# Designing a nanobody against a hemerythrin domain-containing protein

The target was a hemerythrin domain-containing protein from Actinomycetes.

Target sequence, possibly a single domain: MSTDAIVLLKEDHREIKAAFRRFQETGKNAHATKGRLVEKIIELLTVHTYTENEVMYPEVRGLLPALEGDILESYEEHHVVDLLVMELAALPPEAERFDAKTAVLIENVEHHIDEEEQEWFP

Starting nanobody, numbered sequentially along the chain: QVQLQESGGGLVQAGGSLRLSCAASGSSSGIVGMDWDRQAPGKQRELVATITAWGRTYYADSVKGRFTISRDNAKNTVYLQMNSLKPEDTAVYYCNAERWLRVEPPKNYWGQGTQVTVSS

The predicted pose of the binder on its target:
């Protein structure tokens, strides 16, 4: 994994977190804005998760076998995120559980991102 | 950047219908949603209808059931079908596009507006 690839992954993380902050700053009843933000969040996560699952993780597994267990756990964390994304995509922004589901998604993604940046990218 | 051109406004009798069009040109990548807003004389601009990139729609309570927003992605055009028009729908109608760029804050682009006048 090159330094340039790590820089690009960190840029994705920053964009994802910015979208999270905008969602958290959005008023409770601003459903149109929330809908647009969640659509963007899902798009960003889908592309980012695909890159990690199909490019980064296979390469790291081949180069650093000691990380095998951590990588397998990360695949499962991505699976949880994918399930939340799928459910959220089917939910209208005015639905009772929309905000709560988005909050849980944000917590899971931020925890995953922080783990990658603090433990893996060094 | 993004240029928006509204059309379809005009004079119509109460109970009638009009269809507004908003054609977008220029750089259309990153558009996360498009709106129709309206502004009557002496009043603040208000949101009428929204359509997101995925096709989700939202309407102001005052127009629900009467207005329908739709989009033709091949033409980069958003429509507002306005049925059962009332004199209080009289306003200048504006198209807006919100664009999300990776390195910039989201930006909004506005058309010049089209006049809709509903006579009683």
């Amino acid at each position: 994994m090159s330094t340039d690839a790590i820089v690009l992954l960190k840029e994705d993380h920053r964009e994802i977190k910015a979208a999270f902050r905008r969602f958290q700053e959005t008023g409770k009843n601003a459903h149109a804005t929330k809908g647009r933000l969640v659509e963007k969040i899902i798009e960003l996560l889908t592309v980012h998760t695909y890159t990690e699952n199909e490019v980064m993780y296979p390469e790291v597994r081949g180069l650093l076998p000691a990380l095998e267990g951590d990588i397998l756990e990360s695949y499962e964390e991505h699976h949880v995120v994918d399930l939340l994304v799928m459910e959220l995509a089917a939910l209208p922004p005015e639905a009772e559980r929309f905000d709560a589901k988005t909050a849980v998604l944000i917590e899971n993604v931020e925890h995953h991102i922080d783990e990658e940046e603090q433990e893996w990218f060094p | 950047q993004v240029q928006l051109q509204e059309s379809g406004g005009g004079l119509v009798q109460a109970g009638g219908s009009l269809r507004l069009s908003c054609a977008a040109s220029g750089s259309s990548s990153g558009i996360v949603g498009m709106d129709w807003d309206r502004q009557a004389p002496g009043k603040q601009r208000e949101l009428v209808a929204t359509i997101t990139a995925w096709g989700r729609t939202y309407y102001a309570d005052s127009v629900k059931g009467r207005f329908t927003i739709s989009r033709d992605n091949a033409k980069n055009t958003v429509y507002l079908q306005m049925n059962s028009l009332k004199p209080e729908d009289t306003a200048v109608y504006y198209c807006n596009a919100e664009r999300w760029l990776r390195v910039e804050p989201p930006k909004n682009y506005w058309g010049q507006g089209t006049q809709v006048t509903v006579s009683s």

All structures and binding outcomes here were computed, and none was measured.

## Mutant 1

The starting nanobody, the first template, received p.Asp35Tyr in CDR1, p.Thr50Tyr in CDR2 and p.Glu98Asp in CDR3. Asp35 and Glu98 had formed salt bridges with the target's Arg36, while Thr50 lay against its Ala32.

Predicted binding was far weaker, with no reliable placement on the target. Bulky rings and a shortened acid may have disrupted the fit around Arg36, but their effects could not be separated.

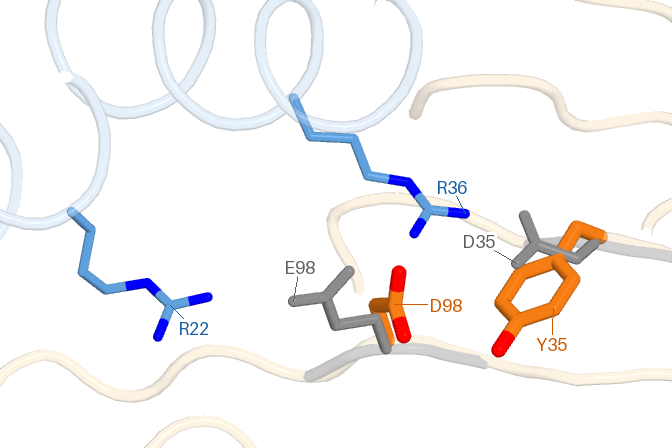
Changes p.Glu98Asp and p.Asp35Tyr overlaid on the template's pose near target Arg22 and Arg36, with old side chains gray, new ones orange and target residues blue. Throughout, dashed lines are the polar contacts of just the one model drawn; some don't hold up in repeat predictions, and the text doesn't count them.

## Mutant 2

Next came p.Gly33Glu, p.Thr52Val and p.Arg102Lys, one per CDR. Gly33 had grazed target Arg36, and Thr52 had touched Arg36 and hydrogen-bonded to Glu39. Arg102 had reached the target's acidic patch of Glu11, Asp12 and Glu15, forming salt bridges with the latter pair.

This mutant ranked far lower and lacked a credible pose. Lysine kept the positive charge, so crowding at 33 or the missing hydroxyl at 52 seemed likelier causes.

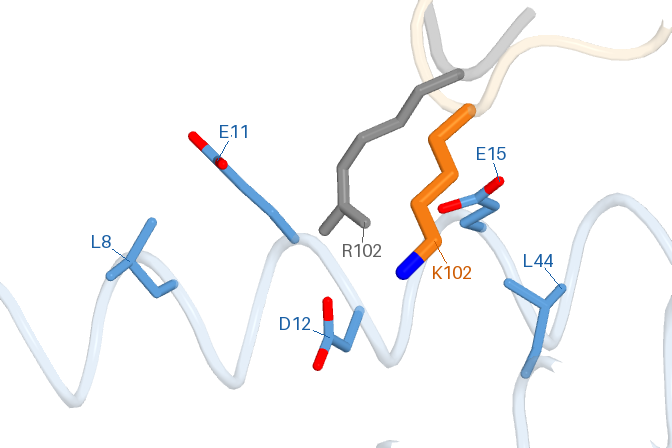
Change p.Arg102Lys on the template's pose, near target Glu11, Asp12 and Glu15.

## Mutant 3

The changes p.Trp54Arg, p.Tyr58Leu and p.Trp100Asp replaced aromatic residues. In CDR2, Trp54 had covered target Glu39, Ile42 and Ala89, and Tyr58 had covered His31, Ala32 and Pro93. In CDR3, Trp100 had rested on target Ala19, Arg22, Leu37 and Lys40.

The combination underperformed badly in silico, and its position was uncertain. Removing so much flat, nonpolar surface probably cost too much packing.

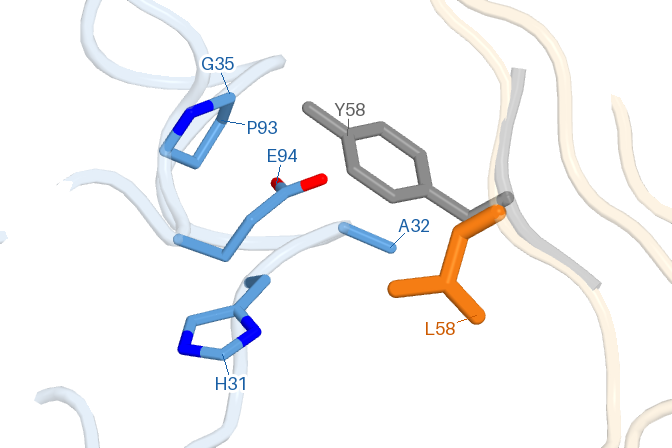
Change p.Tyr58Leu on the template's pose, near target His31, Ala32 and Pro93.

## Mutant 4

The single change p.Val32Gln altered a CDR1 residue that had leaned on target Arg36.

Predicted binding was about the same, and the template stayed. Gln32 met target Lys40 instead, apparently exchanging one modest contact for another.

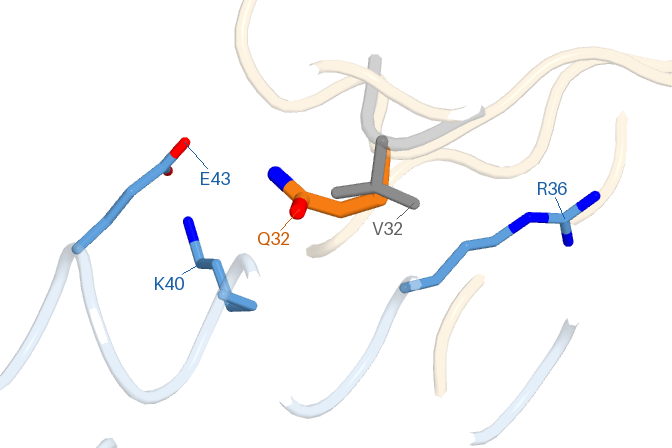
Change p.Val32Gln near target Arg36, Lys40 and Glu43.

## Mutant 5

This mutant combined p.Arg56Lys, p.Tyr58Arg and p.Arg102Asn. Arg56, in CDR2, had hydrogen-bonded to the backbone of target Ala89. Tyr58 had lain over target His31, Ala32 and Pro93, and Arg102 had engaged the acidic patch.

The set was expected to reduce affinity sharply, and no dependable complex emerged. A flexible, charged arginine may have suited the surface under the ring poorly, though no change was isolated.

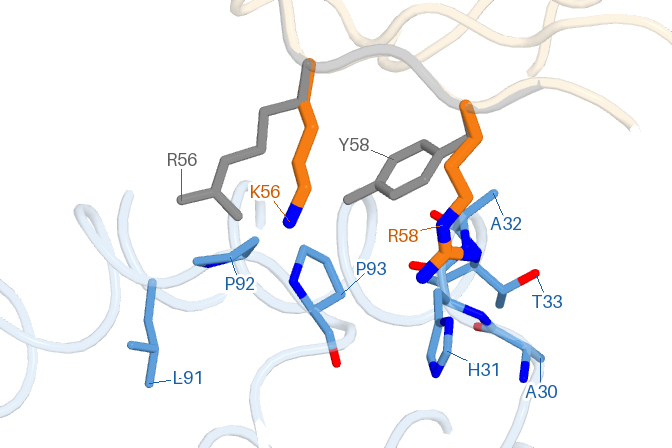
Changes p.Tyr58Arg and p.Arg56Lys on the template's pose, near target His31, Ala32 and Pro93.

## Mutant 6

With p.Thr50Ile, a larger, nonpolar side chain replaced the threonine beside target Ala32.

The mutant ranked lower, and its placement was doubtful. Space between the binder and this target helix may have been too tight for isoleucine.

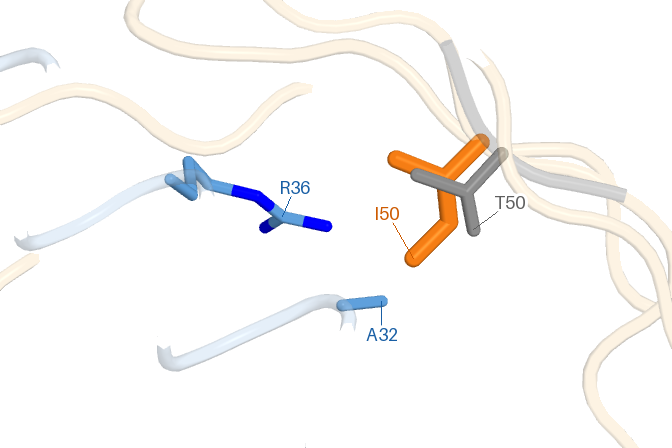
Change p.Thr50Ile near target Ala32 and Arg36.

## Mutant 7

The change p.Tyr58Phe removed the hydroxyl from the ring lying on target His31, Ala32 and Pro93.

It was expected to enhance affinity, and this mutant became the template. Phe58 kept the same partners, so the contacts did not explain the gain. Possibly the hydroxyl had been shielded from water without a good hydrogen bond in return.

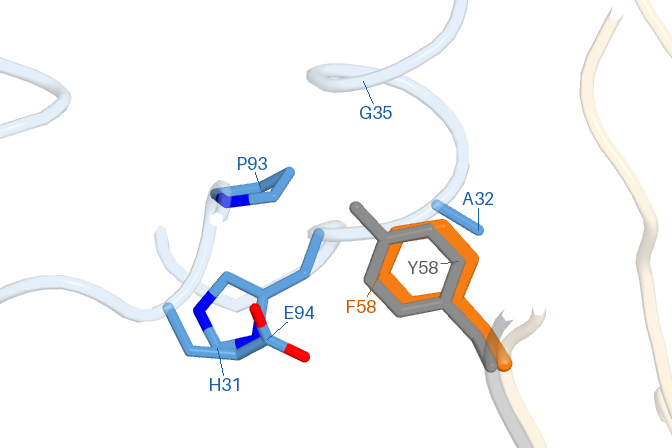
Change p.Tyr58Phe near target His31, Ala32 and Pro93.

## Mutant 8

The new template received p.Gly33Arg, p.Arg56Asn and p.Phe58Pro. Gly33 had skimmed target Arg36, and Phe58 had covered His31, Ala32 and Pro93. In this template, Arg56 had a salt bridge with target Glu39 besides its bond to Ala89.

The mutant was predicted to bind far more weakly, without a convincing pose. Arg33 may have crowded and repelled target Arg36, while proline removed the ring and could have distorted the strand.

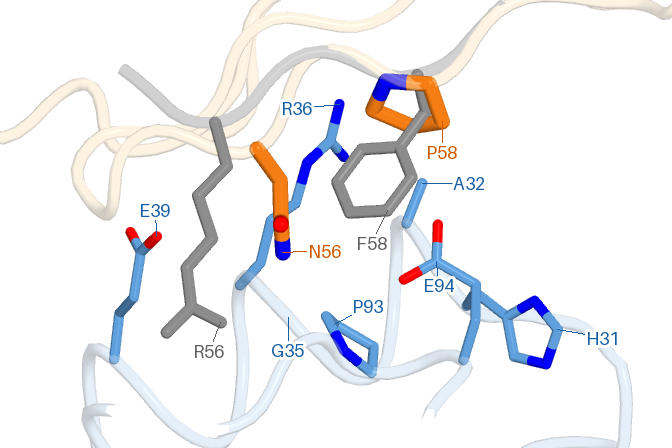
Changes p.Arg56Asn and p.Phe58Pro on the template's pose, near target His31, Glu39 and Pro93.

## Mutant 9

Here p.Gly33Val accompanied p.Asp35Asn and p.Arg102Ser. Gly33 had sat at the edge of target Arg36, Asp35 had paired with that arginine, and Arg102 had paired with target Asp12 and Glu15.

Predicted binding was much weaker, and the nanobody could not be placed reliably. Added bulk at 33 was again a suspect, although the lost charges could also have contributed.

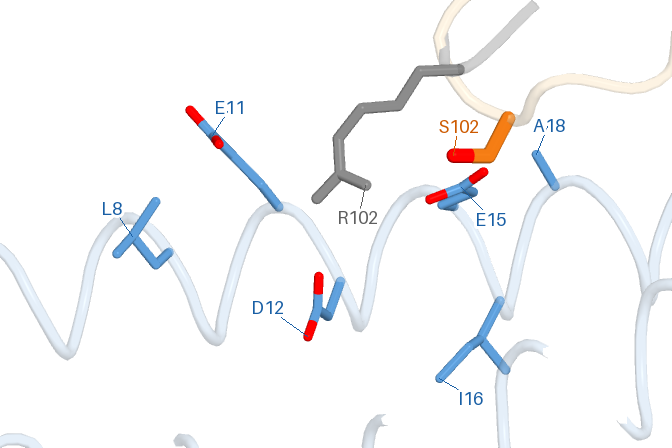
Change p.Arg102Ser on the template's pose, near target Glu11, Asp12 and Glu15.

## Mutant 10

The changes were p.Val32Ile, p.Glu98Gly and p.Arg102Phe. Val32 had touched target Arg36, Glu98 had formed a salt bridge with it, and Arg102 had faced the acidic patch.

The result ranked far lower, with no trustworthy pose. Glycine removed a charged partner of Arg36 and may have loosened CDR3, while phenylalanine offered little to an acidic surface.

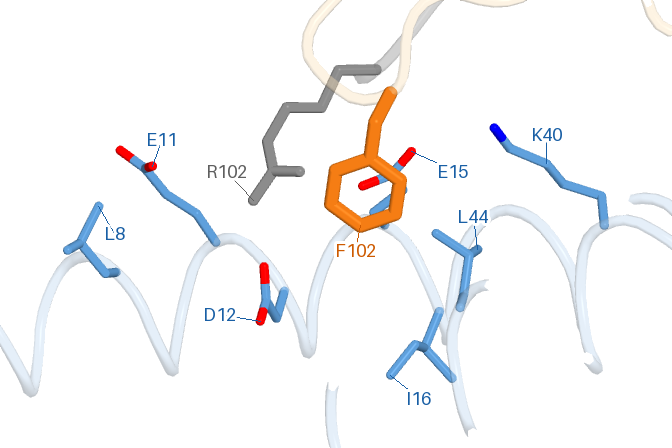
Change p.Arg102Phe on the template's pose, near target Glu11, Asp12 and Glu15.

## Mutant 11

This mutant carried p.Trp54His, p.Arg56Leu and p.Pro105Trp. Trp54 had contacted target Glu39, Ile42 and Ala89, with a backbone hydrogen bond to Glu39. Arg56 had bonded to Glu39 and Ala89, and Pro105 in CDR3 had brushed target Arg22.

It performed comparably in silico and was not carried forward. His54 kept only the Glu39 contacts, Leu56 settled on target Pro93, and Trp105 found no lasting partner. In CDR3, Trp100 traded target Ala19 for Arg36, Val103 gained Glu15 and Ala19, and Arg102 lost its Asp12 salt bridge and its packing on Glu15. New contacts may have offset the losses.

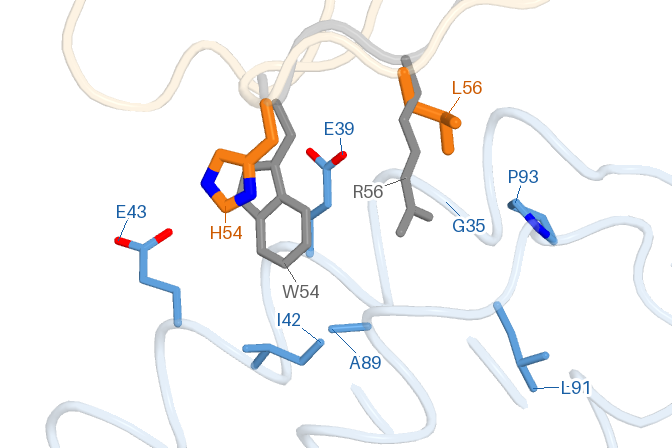
Changes p.Arg56Leu and p.Trp54His near target Glu39, Ile42, Ala89 and Pro93.

## Mutant 12

The change p.Thr50Val swapped a hydroxyl for a methyl group. In this template, Thr50 had touched target Ala32 and hydrogen-bonded to Arg36.

Predicted affinity was essentially unchanged, so threonine stayed. Val50 kept the Ala32 contact without the hydrogen bond. Since the larger isoleucine had ranked lower, size appeared to matter more here than polarity.

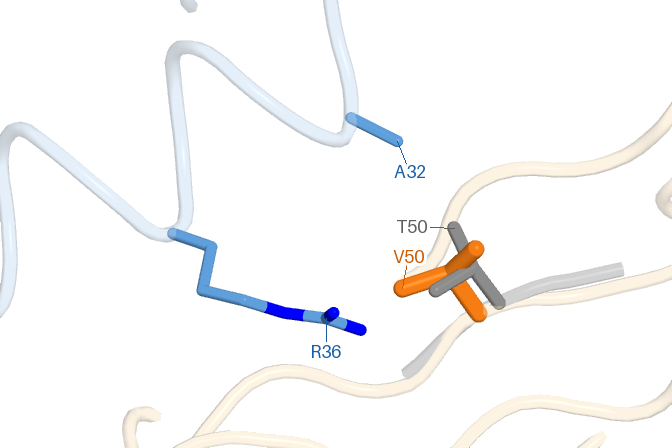
Change p.Thr50Val near target Ala32 and Arg36.

## Mutant 13

On its own, p.Gly33Lys added a long, basic side chain where glycine had only just reached target Arg36.

The mutant underperformed severely in silico, leaving no reliable pose. Acidic, basic and nonpolar replacements had all appeared in much weaker predictions, suggesting a need for glycine's small size or flexibility. Only lysine was tested alone.

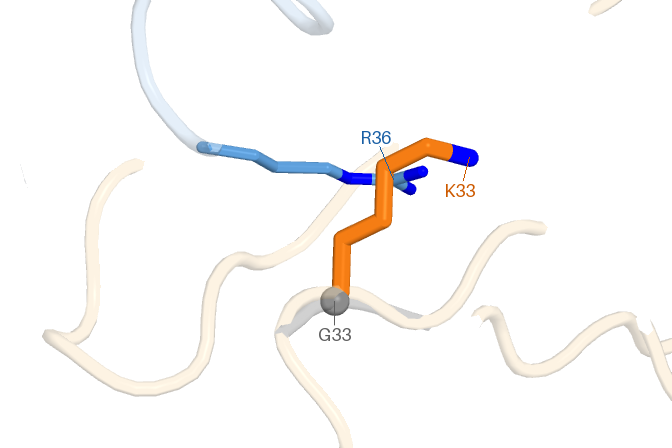
Change p.Gly33Lys on the template's pose, beside target Arg36.

## Mutant 14

The change p.Asp35Arg reversed the charge of a salt-bridge partner of target Arg36.

It was expected to reduce affinity greatly, and the binding position was unresolved. A long, positive side chain probably repelled or crowded the target's arginine.

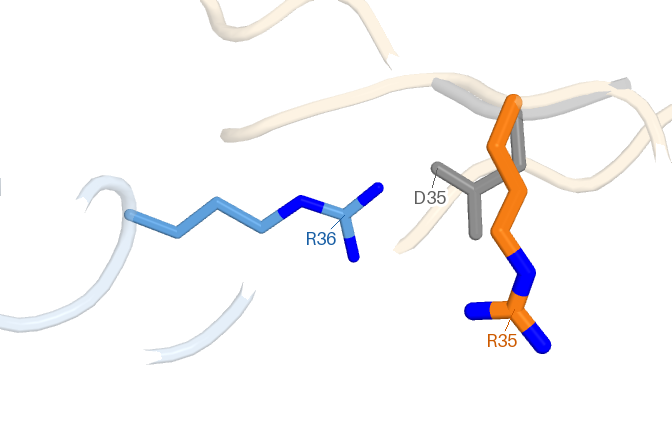
Change p.Asp35Arg on the template's pose, beside target Arg36.

## Mutant 15

This mutant joined p.Val32Thr, p.Phe58Arg and p.Glu98Phe. Val32 and Glu98 had contacted target Arg36, the latter through a salt bridge, and Phe58 had rested on target His31, Ala32 and Pro93.

Predicted binding was far weaker, with no convincing complex. Losing the ring at 58 or the acid at 98 was a plausible cause, since both losses had featured in earlier low-ranking combinations.

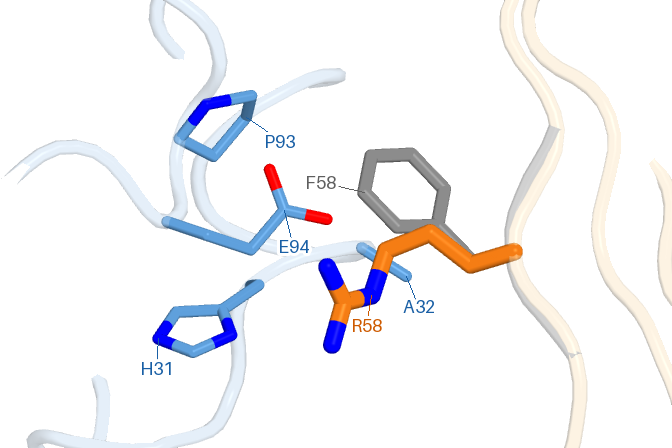
Change p.Phe58Arg on the template's pose, near target His31, Ala32 and Pro93.

## Mutant 16

The changes p.Val32Phe, p.Met34Glu and p.Arg102Asn were made together. In CDR1, Val32 had leaned on target Arg36 and Met34 had grazed it. Arg102 had formed salt bridges with target Asp12 and Glu15.

The mutant outperformed the template in silico and replaced it. Phe32 lay against Arg36, Glu34 remained marginal, and Asn102 only skimmed Glu15, which gained a hydrogen bond from the binder's Trp100. No change could be credited alone, but the Arg102 salt bridges seemed dispensable. Asn102 had also been in mutant 5, which pointed to the other changes there.

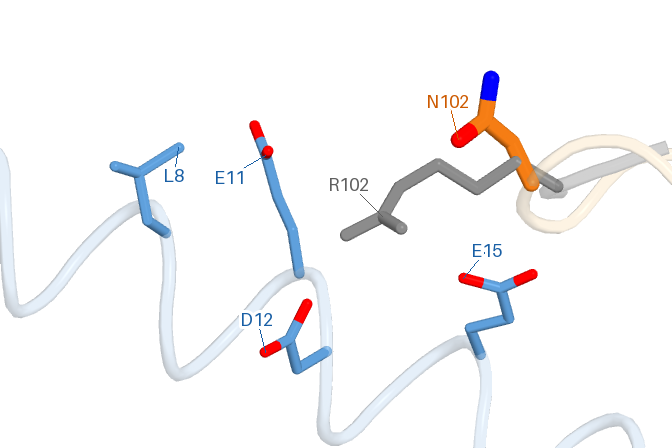
Change p.Arg102Asn near target Glu11, Asp12 and Glu15.

## Mutant 17

The reversion p.Phe32Val was combined with p.Asp35Thr and p.Pro105Phe. Phe32 had rested on target Arg36, Asp35 had formed a salt bridge with it, and Pro105 had lightly touched target Arg22.

This mutant was predicted to bind more tightly and became the template. Val32 brushed Arg36 and Lys40, Thr35 brushed Arg36, and Phe105 made no persistent contact. Elsewhere, Thr50 gained a hydrogen bond to target Arg36, Arg56 reached Pro93, and Phe58 reached Glu94. Trp100 lost target Glu15 and Ala19, and Val103 lost Arg14. The gain may have come from better seating of CDR2, and it suggested that position 35 did not need an acid.

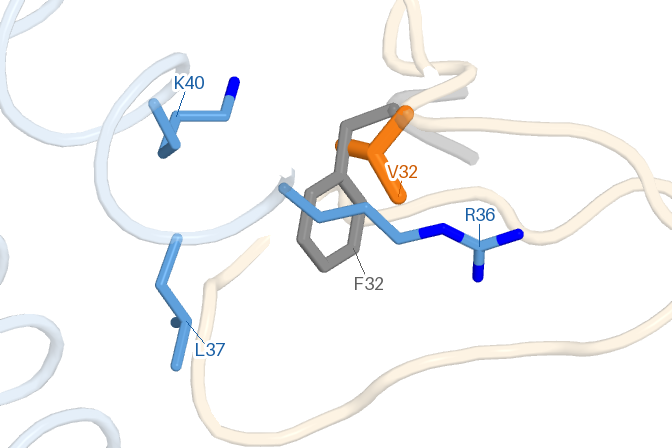
Change p.Phe32Val near target Arg36, Leu37 and Lys40.

## Mutant 18

The change p.Thr52Ile replaced a residue that had packed against target Arg36 and Glu39 and hydrogen-bonded to Glu39.

It ranked far lower and yielded no dependable pose. Like valine in mutant 2, isoleucine lacked a hydroxyl, so the bond to Glu39 was probably important, though extra bulk may also have hurt.

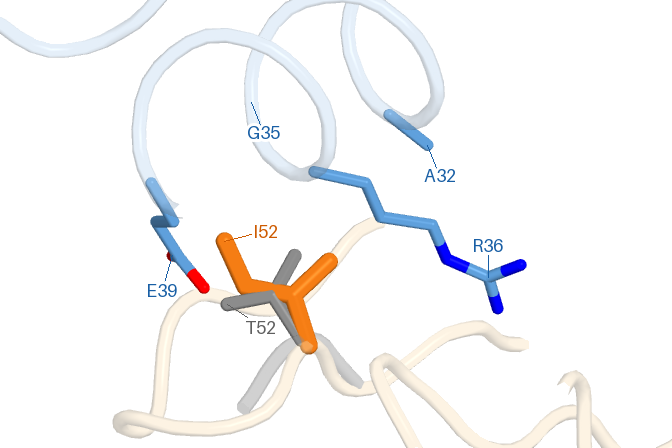
Change p.Thr52Ile on the template's pose, near target Arg36 and Glu39.

## What the predictions favored

Mutant 17 was the best design, ranking far higher than the start with a confidently predicted interface. It carried p.Met34Glu, p.Asp35Thr, p.Tyr58Phe, p.Arg102Asn and p.Pro105Phe.

Final sequence: QVQLQESGGGLVQAGGSLRLSCAASGSSSGIVGETWDRQAPGKQRELVATITAWGRTFYADSVKGRFTISRDNAKNTVYLQMNSLKPEDTAVYYCNAERWLNVEFPKNYWGQGTQVTVSS

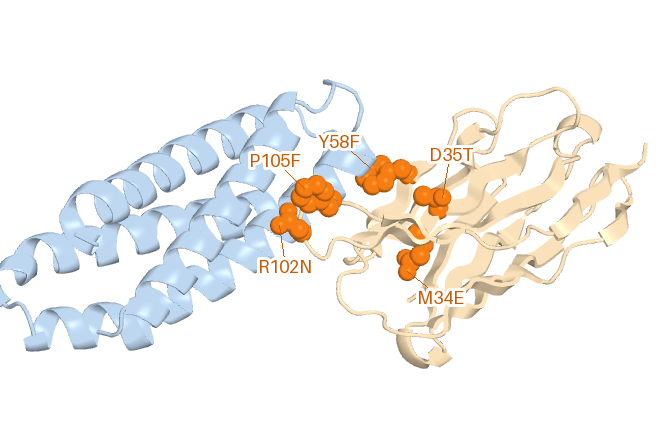
The final complex, with the target pale blue, the binder pale orange and side chains differing from the start as orange spheres.

The modelled interface centred on target Arg36 and Glu39. Arg36 was held by the binder's Glu98 salt bridge, a Thr50 hydrogen bond and packing from Trp100, which also covered target Arg22, Leu37 and Lys40. Glu39 bonded to binder Thr52, Arg56 and the backbone at 53 and 54. Binder Val103 added backbone bonds to target Glu15 and Arg22.

The predictions favored glycine at binder position 33, small side chains at 35 and 50, threonine at 52, and phenylalanine at 58 over target His31, Ala32 and Pro93. They also supported keeping Glu98 and Trp100, although these were changed only in combinations. Positions 32, 54, 56, 102 and 105 accepted some alternatives. They disfavored bulk or positive charge at 33 and 35 beside target Arg36, isoleucine at 50 or 52, and, less certainly, losing the ring at 58.